# Nanobody mutations against a HotDog ACOT-type protein

The target was a HotDog ACOT-type domain-containing protein from Pseudomonadota, possibly a single domain of it. The site spanned a helix, a neighbouring strand and nearby loops.

Target sequence: MSKYPIEERNPGERQLTVRVLAMPADTNPSGHIFGGWLMSQVDIAGSIIAMQVADARVATVAVHDFQFEKPVHVGDLVSCYAEVERKGNTSIRVKVEVYAERDRNPHTVGRVAVASITYVGLDENSRPKLIK

Starting nanobody (VHH): QVQLVESGGGLVQAGGSLRLSCAASGYTSSIYVMGWFRQAPGKEREGVAAMLVSAGFALYADSVKGRFTISRDKGKNTVYLQMDSLKPEDTATYYCAAVLLLGGRPTGIQWGQGTQVTVSS

All structures and binding effects here were computed, and would need testing by experiment. Numbering is sequential along each chain rather than by an antibody scheme.

1. With L52R in CDR2, the binder was predicted to bind much less tightly. Leu52 had rested against Met39 and Asp43 of the target helix, whereas the arginine variant could not be placed reliably. A long, charged side chain probably fitted poorly here, despite the nearby aspartate.

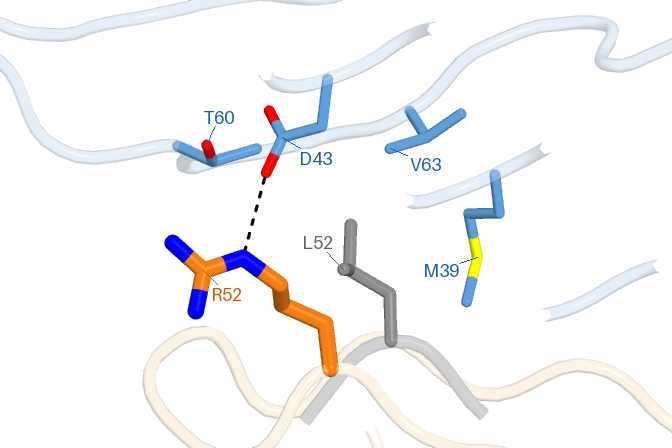
L52R beside target Met39 and Asp43, with the old side chain gray, the new one orange and target residues blue. Throughout, dashed lines are the polar contacts of just the one model drawn; only those that persist from model to model count as bonds in the text.

2. As a variant of the starting design, V99L in CDR3 was a stronger predicted binder, and it became the incumbent. Val99 had contacted target Phe34, while the longer leucine lay against target Trp37. This hydrophobic contact may have outweighed those lost elsewhere, with target Thr27, Asn28 and Phe66.

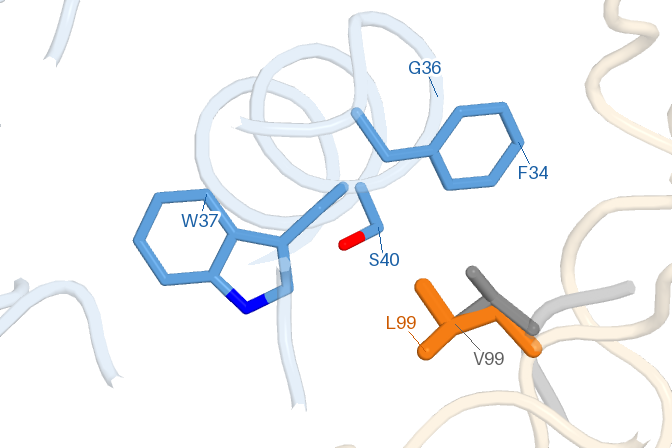
V99L with target Phe34 and Trp37.

3. The CDR2 pair L52A and A55D was computed to bind far more weakly than the incumbent. No dependable pose emerged. Alanine removed most of the side chain that had met target Met39 and Asp43, and aspartate added charge where Ala55 had touched target Thr60. Either could have been responsible.

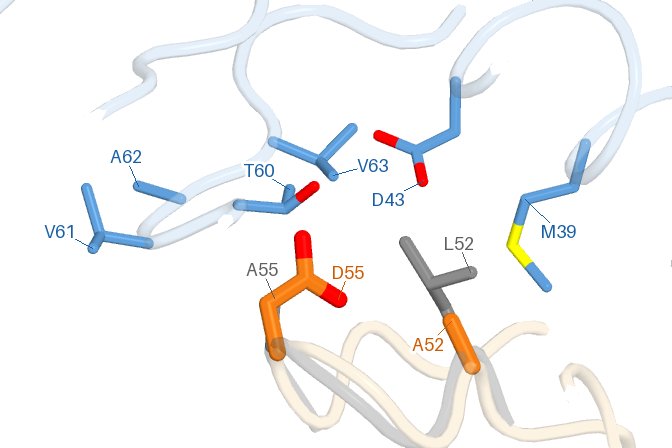
L52A and A55D laid onto the earlier design's pose, with target Met39, Asp43 and Thr60.

4. Together, G108P and I109E in CDR3 reduced predicted binding. Proline made fuller contact with target Ala25 than glycine had, and Glu109 stayed against target Phe34. A carboxylate may have suited that ring less well than isoleucine, or proline may have strained the loop.

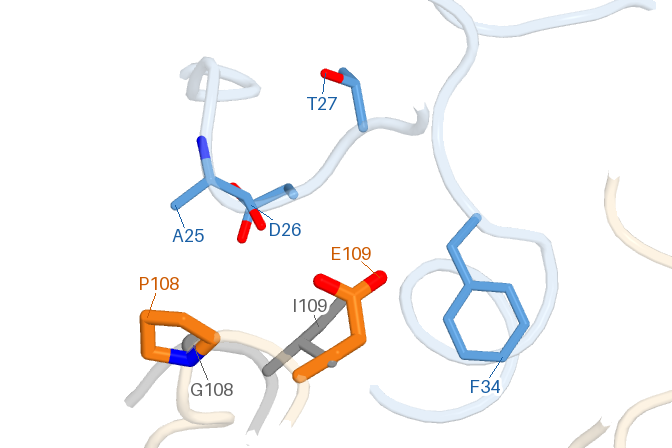
G108P and I109E near target Ala25 and Phe34.

5. With I109E alone, the modelled binder held the target less tightly. Ile109 had leaned on target Phe34, but glutamate only grazed target Asn28. The pose shifted, and binder Val33, Phe37 and Glu44 lost contact with target Phe34, Asn28 and Ser30, respectively. Isoleucine had probably helped steady the binder against these loops.

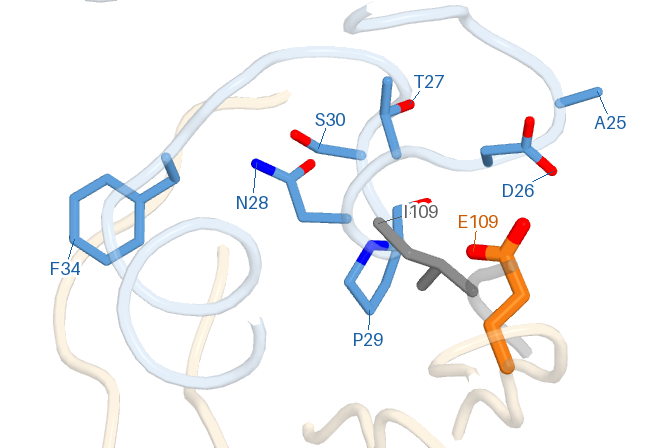
I109E with target Asn28, Ser30 and Phe34.

6. The CDR1 mutation Y32F gave a weaker predicted binder than the incumbent. The ring still lay against target Ser40, Asp43 and Ile44, but without a hydroxyl it lost the hydrogen bond to Asp43. That bond seemed to matter more than the contacts binder Trp111 gained with target Asn28 and Pro29.

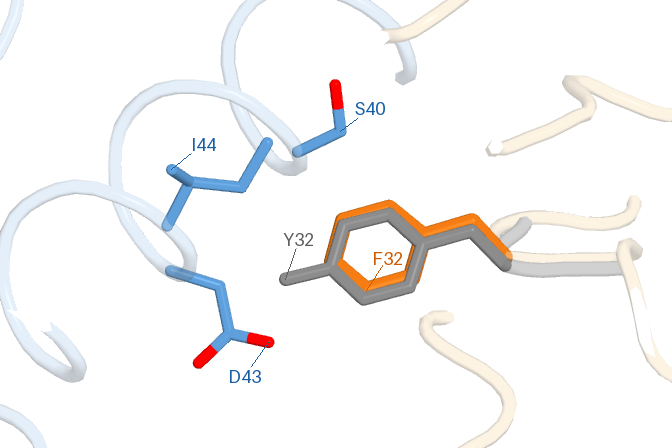
Y32F beside target Ser40, Asp43 and Ile44.

7. By the model's reckoning, the variant with L52F and L99H was a much weaker binder. The leucines had covered target Met39, Asp43 and Trp37, and replacing them left no convincing pose. Crowding at position 52 and polarity at position 99 were both plausible causes.

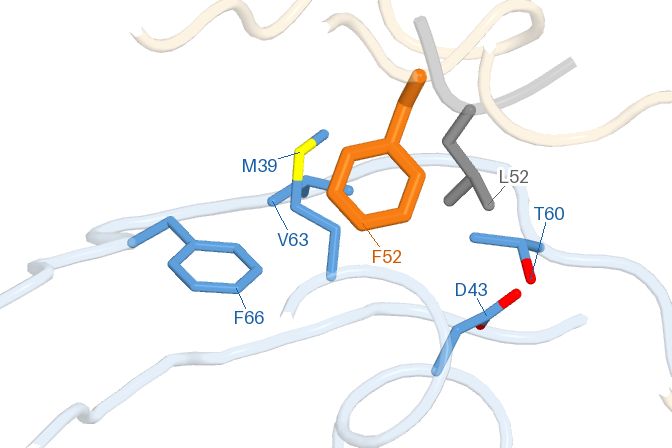
L52F with target Met39, Asp43 and Phe66.

8. The predicted effect of F57L in CDR2 with G108T in CDR3 was weaker binding. Leu57 kept the phenylalanine's target partners, Met39, Val63 and Phe66, while Thr108 lost glycine's faint touch on target Ala25. Contacts elsewhere were both gained and lost. Leucine may have covered the hydrophobic patch less fully, but neither mutation was tried separately.

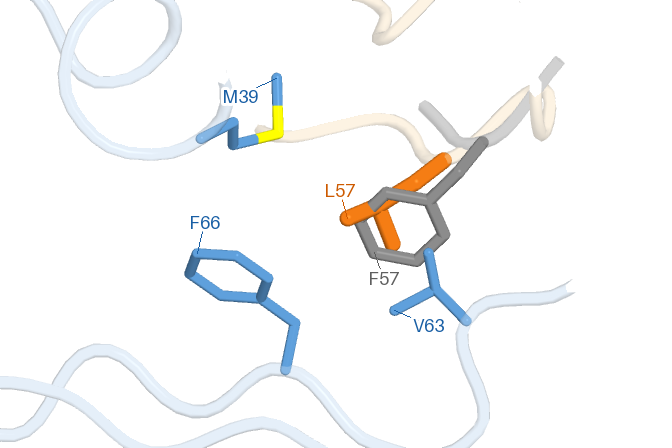
F57L against target Met39, Val63 and Phe66.

9. With L52S, the binder was expected to bind far less tightly, and its placement was uncertain. Small, polar serine probably could not replace the nonpolar surface that leucine had set against target Met39 and Asp43.

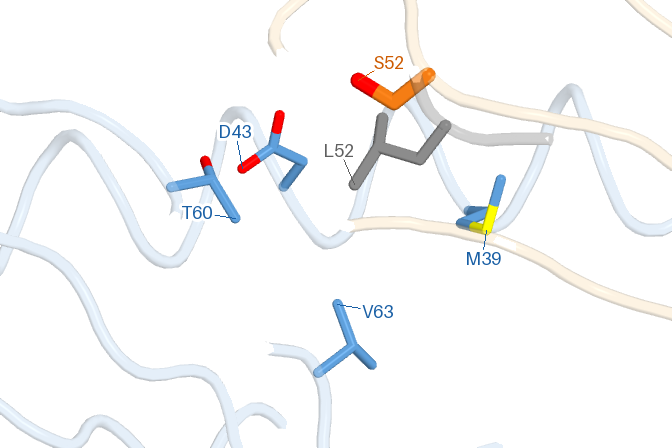
L52S near target Met39 and Asp43.

10. Combining L101F and P106G in CDR3 gave a weaker computed binder. Pro106 had rested on target Ile44 and Leu101 had brushed it, but neither replacement held a steady contact. Binder Tyr32 also lost its packing against target Asp43. A more flexible loop or a poorly accommodated ring might have explained this.

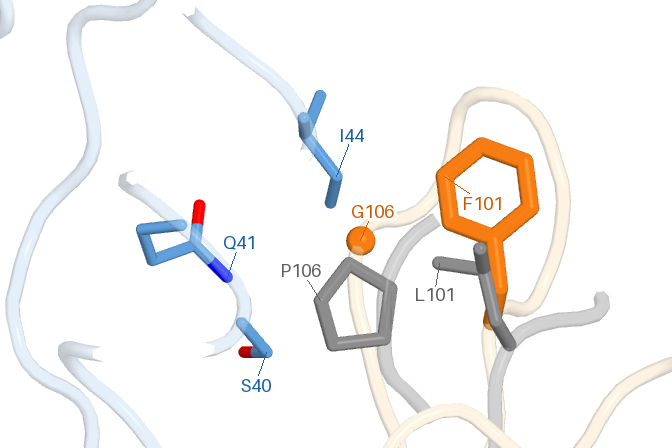
L101F and P106G with target Ser40, Gln41 and Ile44.

11. The variant carrying Y32W and the CDR2 mutation L59I was modelled as weaker than the incumbent. Tryptophan kept tyrosine's contacts, including the hydrogen bond to target Asp43. Ile59 retained target Met39 and Phe68 and added Gly35, so the local contacts did not explain the decline. Elsewhere, binder Leu101 gained target Ile44, but Val33 lost target Met39 and Ile109 lost target Phe34.

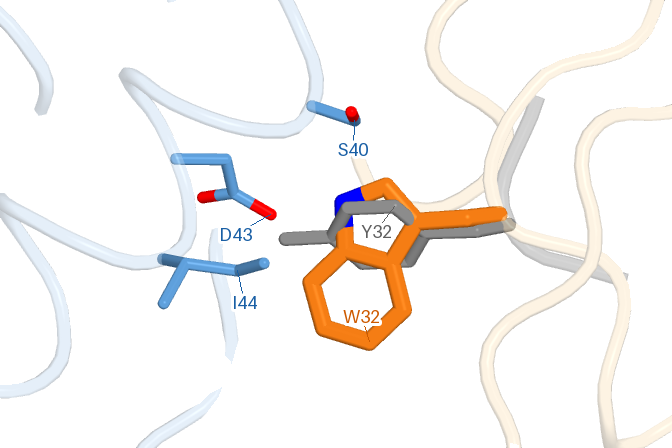
Y32W beside target Ser40, Asp43 and Ile44.

12. L52T sharply reduced predicted binding and left no reliable pose. Threonine is polar, shorter than leucine and branched nearer the backbone, so it probably failed to fill the space against target Met39 and Asp43.

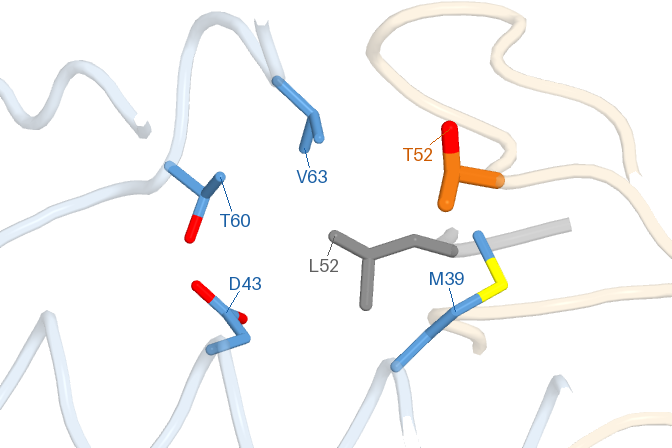
L52T with target Met39 and Asp43.

13. With L52M and I109A, the binder was computed to bind much less tightly. Methionine preserved contact with target Met39 and Asp43, but Ala109 no longer reached target Phe34. Binder Tyr32 and Val33 also lost target Ile44 and Met39, respectively. Methionine's different shape, alanine's small size or both may have loosened the fit.

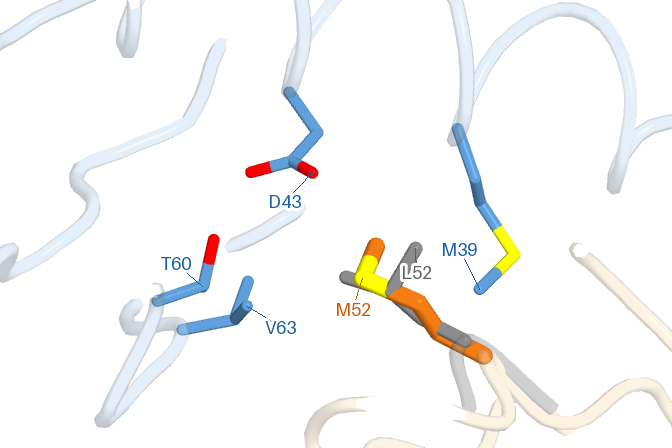
L52M near target Met39 and Asp43.

14. As a variant of the incumbent, L52D was a far weaker predicted binder, with no trustworthy pose. Aspartate presumably gave up leucine's hydrophobic contact with target Met39 and may also have been repelled by target Asp43.

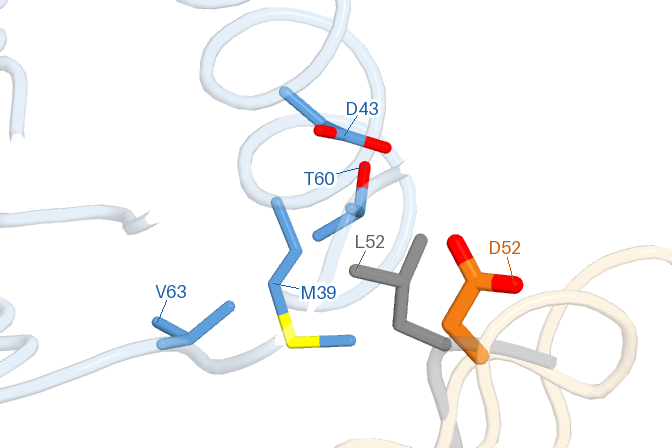
L52D beside target Met39 and Asp43.

15. By the model's reckoning, Y32F with G104S in CDR3 bound much more weakly than the incumbent. Phe32 lost both the hydrogen bond to target Asp43 and contact with target Ile44, which residue 104 only grazed before and after. The decline exceeded that of Y32F alone, suggesting that serine added a cost, perhaps by restricting the loop's backbone.

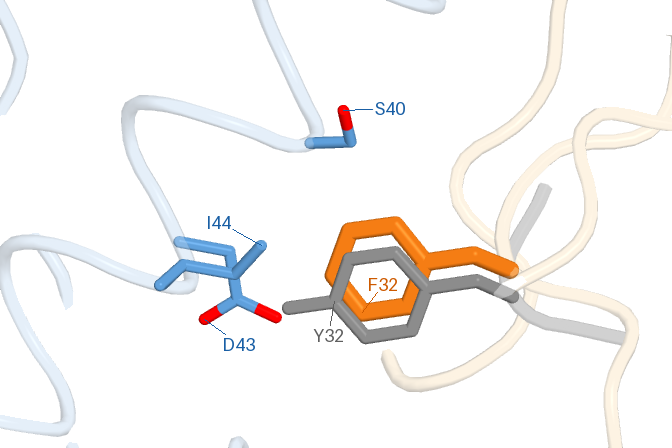
Y32F with target Ser40, Asp43 and Ile44.

16. Together, Y32H and I109E improved predicted binding, and this variant became the incumbent. His32 kept tyrosine's packing and formed hydrogen bonds to target Ser40 as well as Asp43. Glu109 left target Phe34 and only skimmed target Ala25. Binder Val33 and Leu101 gained contact with Ser40 and Ile44 on the target helix, while some contacts with the target loops disappeared. Because I109E alone had been unfavourable, histidine appeared to supply the gain, possibly because its compact polar ring could bond to both partners. Y32H was not tried without I109E.

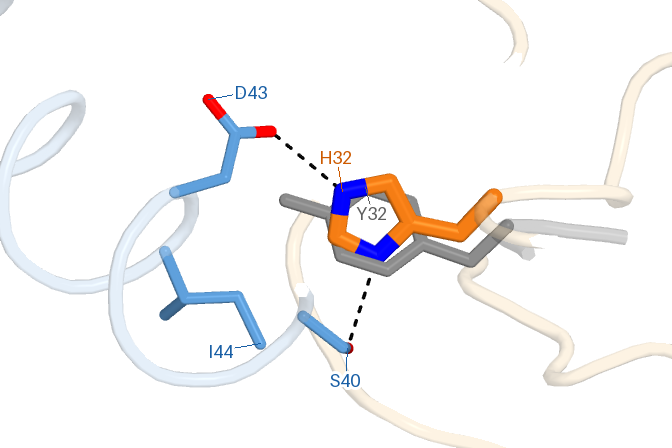
Y32H beside target Ser40, Asp43 and Ile44.

The best design overall carried Y32H, V99L and I109E. It was predicted to bind far better than the starting nanobody, with moderate confidence in the modelled interface.

Final sequence: QVQLVESGGGLVQAGGSLRLSCAASGYTSSIHVMGWFRQAPGKEREGVAAMLVSAGFALYADSVKGRFTISRDKGKNTVYLQMDSLKPEDTATYYCAALLLLGGRPTGEQWGQGTQVTVSS

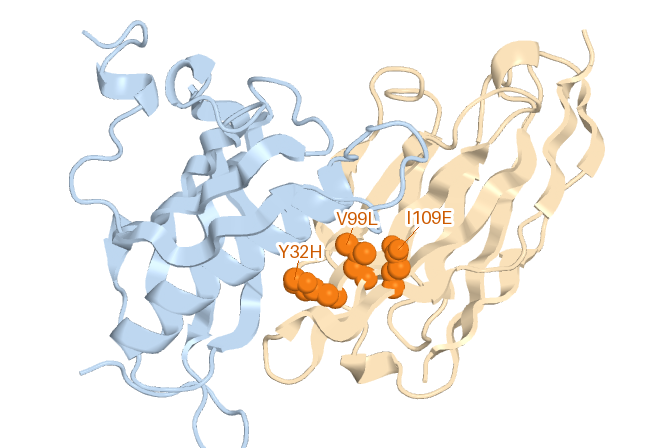
The final complex, with the target pale blue, the binder pale orange and the Y32H, V99L and I109E side chains as orange spheres.

Against this target, the predictions favoured a close hydrophobic fit around one polar spot on the helix. At binder position 32, they preferred a ring able to hydrogen-bond to target Asp43 and ideally Ser40, as histidine did. Leucine suited position 52, against target Met39 and Asp43, and position 99, against target Trp37. Binder Phe57 and Leu59 covered the patch of target Met39, Val63, Phe66 and Phe68, while Leu101 and Pro106 met target Ile44, although these positions were only changed in paired mutations.

The clearest thing to avoid was replacing binder Leu52, particularly with a charged or small polar residue, since every variant lacking it was predicted to be far weaker. The predictions also disfavoured a ring without hydrogen-bonding groups at position 32, and glutamate at position 109 was tolerated only alongside His32.